Scientist: How does an antibody grip a site that mixes greasy helix faces, arginines and strand backbone? The target is a secreted protein.

Target sequence: MTTTPPVGVYAVDTRSGRVGIVMGHEGPYVQMRPFGGGREWDAEPGDVRHATPSERLSAATAYTNARSRGEVP

Starting antibody Fv: VH: QVQLQQWGAGLLKPSETLSLTCAVYGVSLKGSIFYWIRQPPGKGLEWIGEIEFGGSTNYNPSLKSRVTISVDTSKNQFSLKLSSVTAADTAVYYCARLRFVLRGGGASLEIIWGQGTMVTVSS VL: DIQMTQSPSSLSASVGDRVTITCRASQSISNVLNWYQQKPGKAPKLLIYAVSKKASGVPSRFSGSGSGTDFTLTISSLQPEDFATYYCQQLKGDTITFGQGTKLEIK

The two are predicted to dock like this:
Amino acid sequence: MTTTPPVGVYAVDTRSGRVGIVMGHEGPYVQMRPFGGGREWDAEPGDVRHATPSERLSAATAYTNARSRGEVP
Amino acid sequence: QVQLQQWGAGLLKPSETLSLTCAVYGVSLKGSIFYWIRQPPGKGLEWIGEIEFGGSTNYNPSLKSRVTISVDTSKNQFSLKLSSVTAADTAVYYCARLRFVLRGGGASLEIIWGQGTMVTVSS
Amino acid sequence: DIQMTQSPSSLSASVGDRVTITCRASQSISNVLNWYQQKPGKAPKLLIYAVSKKASGVPSRFSGSGSGTDFTLTISSLQPEDFATYYCQQLKGDTITFGQGTKLEIK
């Protein structure tokens, strides 16, 4: 089993604490997409781990709250 | 319409292994989390565990030594094995698919359930 | 492990009543707690997630609140279809635990 989460799962970029869905493993980085879509970011493979059940739900909730405050797309 | 269909043997003897399968139709498994939950007759819900598309699992600590959840991505199926069953494992077993629906109003949680399978462990 | 205790275990009420069901965690949990409704012979249905967010299609009479160890599901005006068993579900780290359930019966 790889230590890097595969495409299509929720993961945490441990450097920033951001939660997103893994979109790809192109080049030296892992491509991640935030809740709500928009611009993907590159994360170091060693900094990416699976999100826990609570992290997934908390991140979705945080995005929804930020959206209602106009802070994200 | 997205649906989950579940199947497996409904009658077991003590010490056998329970094996249930749940198939997901019409959608990609990307971004999905799959639960197994059970409910003994007349009692409450008990979470058995979960698996993500990539195979990462989390199990109920009280069942962890006997539980294996797996996914077969080529068939859009996930399965539950529970070893060394006893009468205490008699329950209705449900599979479920969870995902976050992303749209203009934010992210909301969606759950779609299988029909349930009554599993009886004879004494 | 975190234990979830619901109060009351059962409740009788009339159509139109305001009902409050409480869920208490044995330890402080993150504000990631869900509520489910289950009718006899049916799979559970998600009502509330993340303490206070209503799931799709859930009537406005249902609301959730709470933090720390104490969480509440409120039904502001009971309807005939609301007589069911209600479960809270906590998510802390890698573990998921249901409360023992609250059976809401017609008076």

Colleague: It has to cover nonpolar surface while giving buried polar groups a partner. All structures and outcomes here are computed, not measured, with each effect coming from a comparison of predicted interfaces. H: and L: mark the antibody's heavy and light chains, target residues have no prefix, and numbering is sequential along each chain. Each round is judged against the reference, the best design so far.

Scientist: What does L:p.Val32Leu do in CDR-L1?

Colleague: It scores level with the reference, so valine stays. Valine rests against Leu57 and Ser58, while leucine keeps Leu57 and swaps Ser58 for Ser54. Nearby contacts shuffle too, suggesting that the longer side chain mostly redistributes the packing.

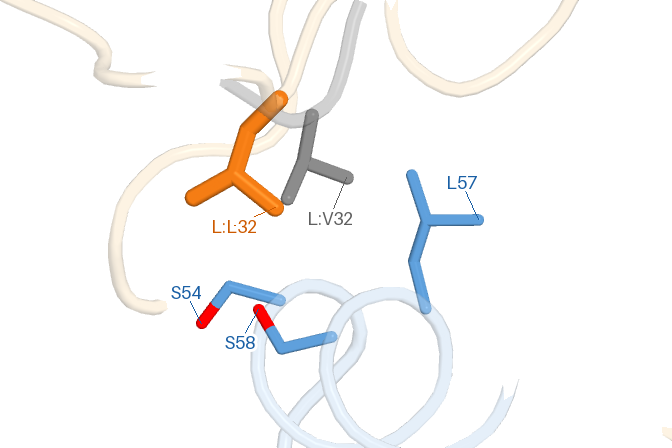
L:p.Val32Leu beside Ser54, Leu57 and Ser58, with the old side chain gray, the new one orange and target residues blue. In every panel, a dashed line is a polar contact in that particular model; a bond that most other predictions lack is treated as absent in the text.

Scientist: And H:p.Gly31Lys with H:p.Gly54Pro?

Colleague: The pair is predicted to bind worse and is dropped. H:Gly31 in CDR-H1 makes a backbone hydrogen bond with Gly8, and H:Gly54 in CDR-H2 grazes Pro6 and Val9. The variant cannot be placed reliably. Proline may distort its loop, or lysine may suit the surface poorly, but their effects cannot be separated.

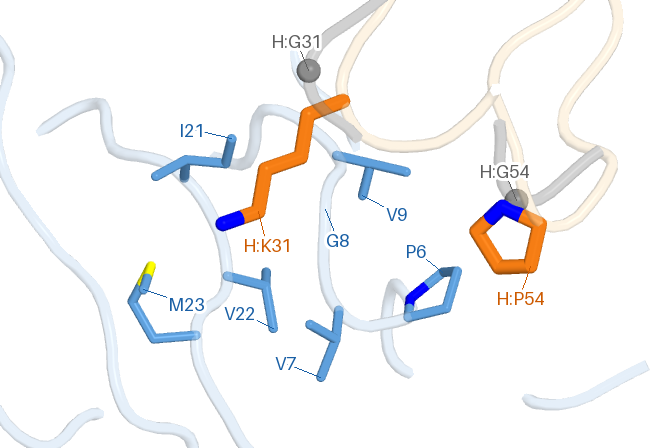
H:p.Gly31Lys and H:p.Gly54Pro laid onto the earlier pose, near Pro6 to Val9 and Ile21 to Met23.

Scientist: What about H:p.Gly105Asn in CDR-H3?

Colleague: The modelled interaction is essentially unchanged, and glycine remains. Both residues only brush Thr64 and Arg67, so the added amide apparently finds no useful partner.

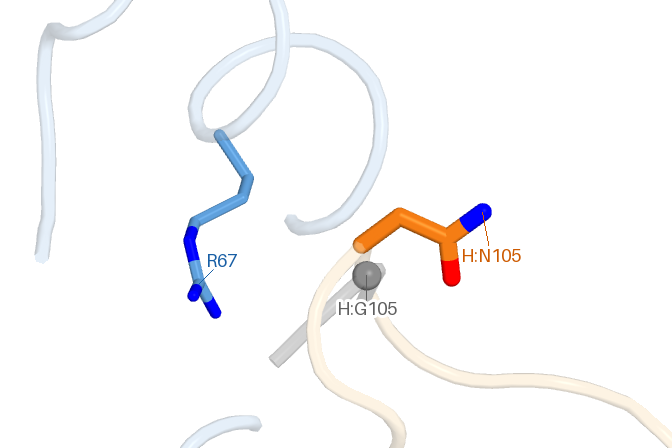
H:p.Gly105Asn near Arg67.

Scientist: How does H:p.Gly106Pro fare alongside L:p.Gly93Leu?

Colleague: That variant scores below the reference and is set aside. H:Gly106 skims Tyr63, Thr64 and Arg67, while the backbone of L:Gly93 in CDR-L3 hydrogen-bonds to Ser54. Afterwards the binding arrangement is uncertain. Glycine permits tight turns and close approaches, which either replacement could spoil.

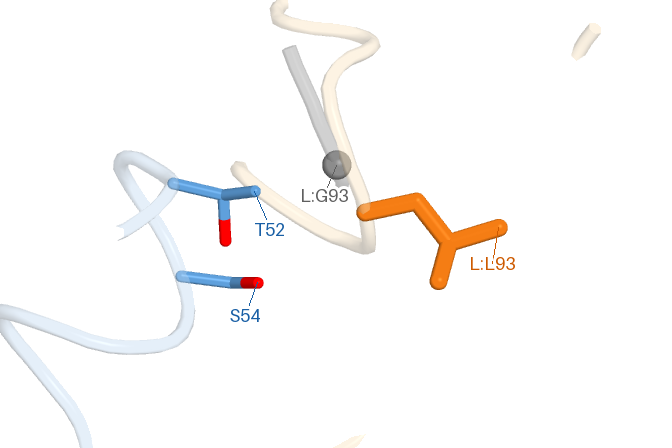
L:p.Gly93Leu near Thr52 and Ser54.

Scientist: What happens with H:p.Lys30Ser and L:p.Lys53Tyr?

Colleague: The modelled interaction gets much stronger, making this the new reference. In CDR-L2, tyrosine preserves the lysine's hydrogen bond to Asn65 and also lies against Thr61 and Thr64. In CDR-H1, serine gives up the lysine's packing on Gly8 and only skirts Gly8 and Ile21. L:Val32 loses its contact with Ser58, and L:Ala50 its contact with Thr61. A ring covering the threonine methyls is a plausible benefit, as is less positive charge near an arginine-bearing site, but neither change is tested alone.

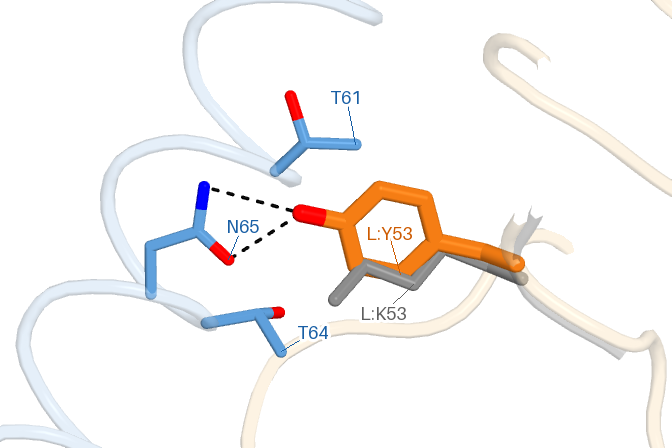
L:p.Lys53Tyr with Thr61, Thr64 and Asn65.

Scientist: Back in CDR-H3, what does H:p.Ala107Ile do?

Colleague: It is predicted to bind better and is carried forward. Alanine touches Ala60 and hydrogen-bonds through its backbone to Thr64. Isoleucine keeps both and reaches Phe35 and Tyr63, while H:Leu102 also settles against Tyr63. The branched side chain seems to fill an aromatic-lined space that a methyl leaves open.

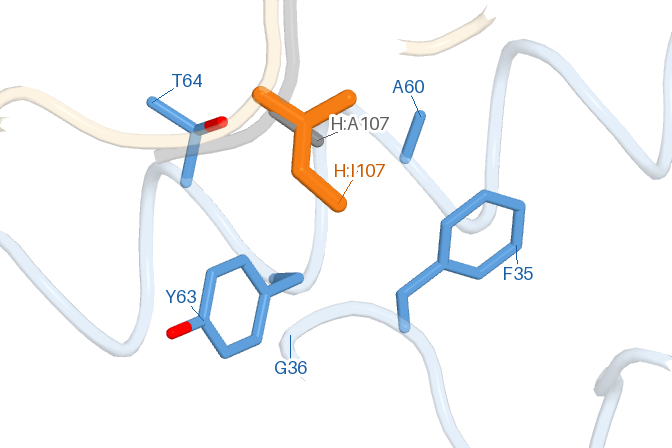
H:p.Ala107Ile among Phe35, Gly36, Ala60, Tyr63 and Thr64.

Scientist: And H:p.Phe53Ser with H:p.Ser56Ala, both in CDR-H2?

Colleague: Together they score above the reference, and both are kept. The phenylalanine has no consistent contact, whereas serine hydrogen-bonds to the backbone of Gly8. At H:56, alanine retains the packing on His50 and adds Val9. H:Gly54 also gains a backbone hydrogen bond with Gly8. The loop appears to fit the strand more closely, though the credit belongs to the pair.

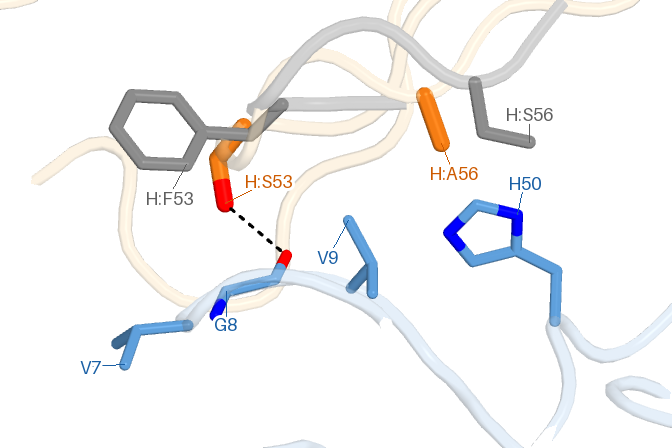
H:p.Phe53Ser and H:p.Ser56Ala beside Val7, Gly8, Val9 and His50.

Scientist: Does L:p.Ile96Val matter in CDR-L3?

Colleague: The prediction hardly moves, and isoleucine stays. Both side chains sit against Pro53, so the extra carbon seems dispensable.

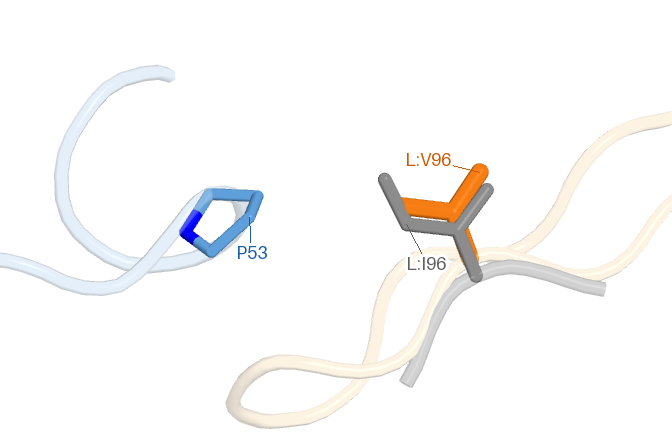
L:p.Ile96Val next to Pro53.

Scientist: What of L:p.Lys92Gln in the same loop?

Colleague: It ties with the reference and is not adopted. Lysine and glutamine each graze Ser54, suggesting that charge matters little at this edge. L:Ala50 regains Thr61 without evident benefit.

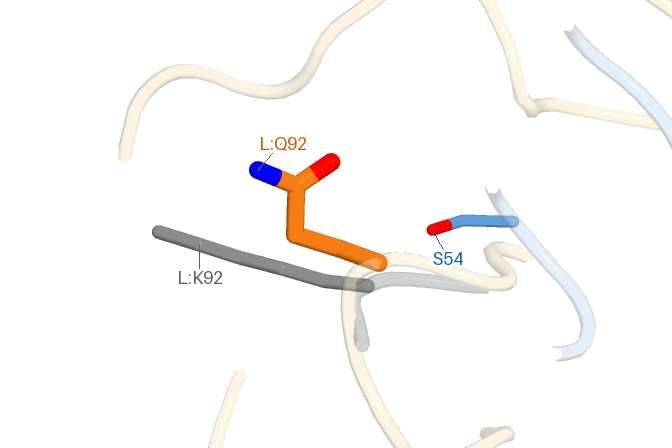
L:p.Lys92Gln near Ser54.

Scientist: Suppose L:p.Lys92Gln comes with L:p.Leu91Val?

Colleague: Predicted binding is about the same, so the reference stands. Valine covers Pro53 and Ser54 as leucine does, and glutamine remains peripheral. New hydrogen bonds join H:Glu52 to His50 and the backbones of L:Gly93 and Ser54, yet bring no clear gain.

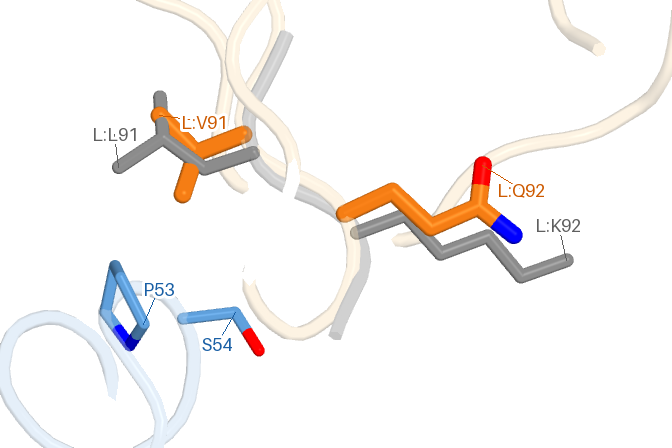
L:p.Leu91Val and L:p.Lys92Gln beside Pro53 and Ser54.

Scientist: How about L:p.Ala50Ile in CDR-L2?

Colleague: The modelled interaction gets weaker, and alanine is retained. Isoleucine adds Thr61 to alanine's contact with Leu57. Elsewhere, H:Asn58 meets Pro53 and the L:Gly93 backbone bonds to Thr52, but H:Leu102 loses Tyr63. The bulk may shift the antibody along the helix, although the contacts alone do not explain the decline.

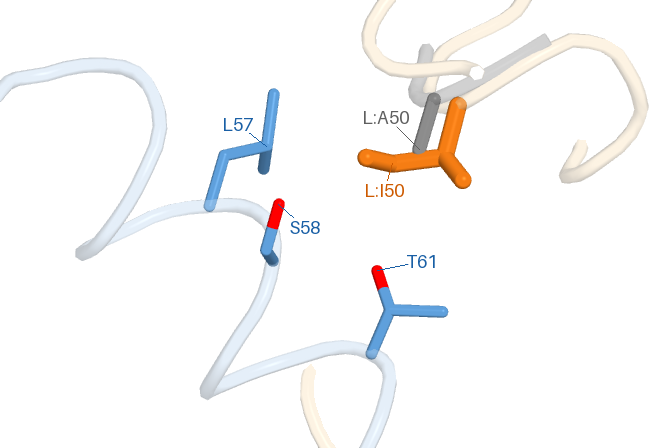
L:p.Ala50Ile with Leu57, Ser58 and Thr61.

Scientist: What does H:p.Gly31Ile do in CDR-H1?

Colleague: This design scores above the reference and replaces it. By now the glycine only brushes Tyr10 and Ile21, and isoleucine packs against both, probably covering exposed nonpolar surface. So this position can take a side chain, and the earlier loss with lysine and proline need not mean that glycine is required here.

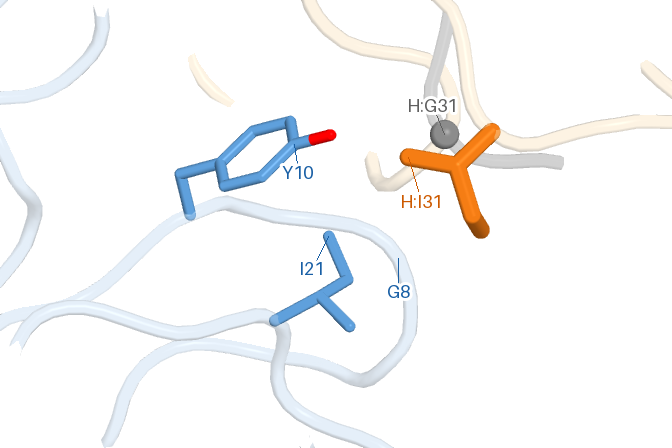
H:p.Gly31Ile with Gly8, Tyr10 and Ile21.

Scientist: And H:p.Phe100Ile in CDR-H3?

Colleague: It is predicted to bind far worse, so phenylalanine stays. The ring nestles among Tyr10, Phe35, Arg56, Leu57 and Ala60. Isoleucine holds only Phe35 and Arg56, and a new contact between H:Asn58 and Pro53 does not compensate. This pocket seems to need a broad, flat group spanning strand and helix.

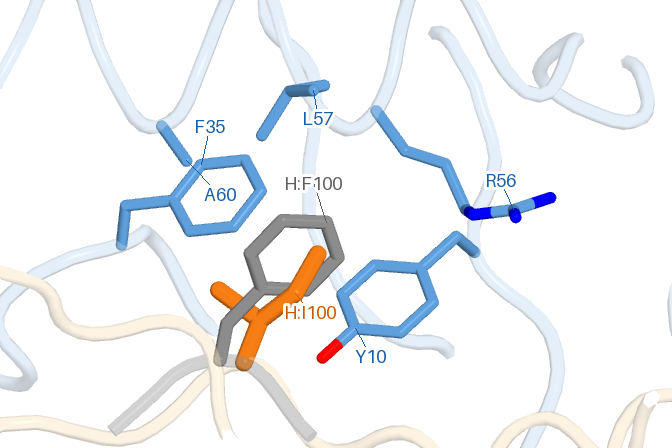
H:p.Phe100Ile amid Tyr10, Phe35, Arg56, Leu57 and Ala60.

Scientist: What follows from H:p.Glu50Gln in CDR-H2?

Colleague: It scores far below the reference and is discarded. Glutamate forms a salt bridge with Arg56, while the glutamine variant has no dependable placement. The two side chains have similar shapes, which points to the negative charge as the important feature.

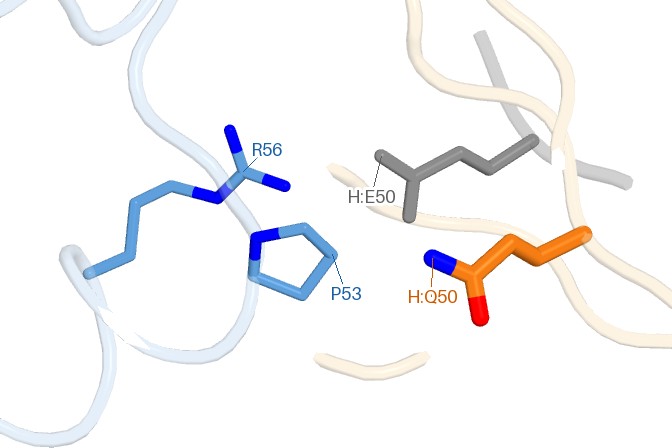
H:p.Glu50Gln near Pro53 and Arg56.

Scientist: And H:p.Ser53Thr?

Colleague: There is no appreciable difference in predicted binding, and serine is kept. Its hydrogen bond to the Gly8 backbone gives way to a glancing contact from threonine. That bond alone therefore seems unlikely to explain the earlier gain in this loop.

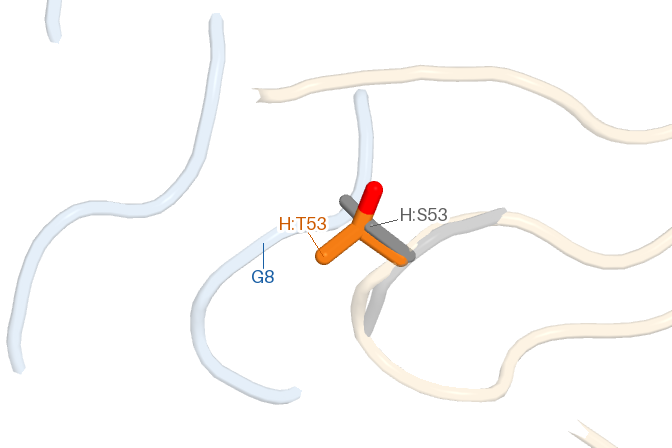
H:p.Ser53Thr beside Gly8.

Scientist: Which design comes out best overall?

Colleague: The one carrying H:p.Lys30Ser, H:p.Gly31Ile, H:p.Phe53Ser, H:p.Ser56Ala, H:p.Ala107Ile and L:p.Lys53Tyr. It is predicted to bind far better than the start, with a confidently modelled interface.

Final antibody Fv: VH: QVQLQQWGAGLLKPSETLSLTCAVYGVSLSISIFYWIRQPPGKGLEWIGEIESGGATNYNPSLKSRVTISVDTSKNQFSLKLSSVTAADTAVYYCARLRFVLRGGGISLEIIWGQGTMVTVSS VL: DIQMTQSPSSLSASVGDRVTITCRASQSISNVLNWYQQKPGKAPKLLIYAVSYKASGVPSRFSGSGSGTDFTLTISSLQPEDFATYYCQQLKGDTITFGQGTKLEIK

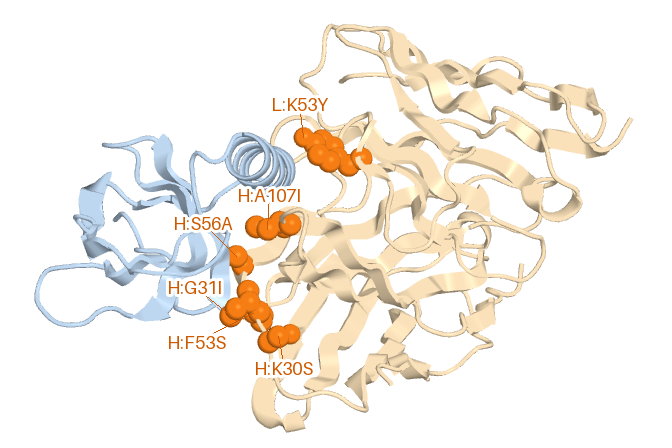
The whole final complex, with the target pale blue, the binder pale orange and side chains that differ from the start as orange spheres.

Scientist: So what does this target want from a binder?

Colleague: The predictions favor a negative charge at H:50 facing Arg56, which H:Glu52 also pairs with in the final model, and an aromatic ring at H:100. Around those anchors, they favor branched nonpolar side chains at H:31, against Tyr10 and Ile21, and at H:107, against Phe35 and Tyr63. Tyrosine at L:53 along the helix, paired with serine at H:30, is also favored, as are small residues at H:53 and H:56 together beside the strand. L:32, L:91, L:92, L:96 and H:105 tolerate the modest substitutions tried.

They argue against neutralizing H:Glu50, losing the H:Phe100 ring or enlarging L:Ala50 to isoleucine. Prolines at H:54 and H:106, lysine at H:31 and leucine at L:93 also call for caution, though each is seen only within a pair.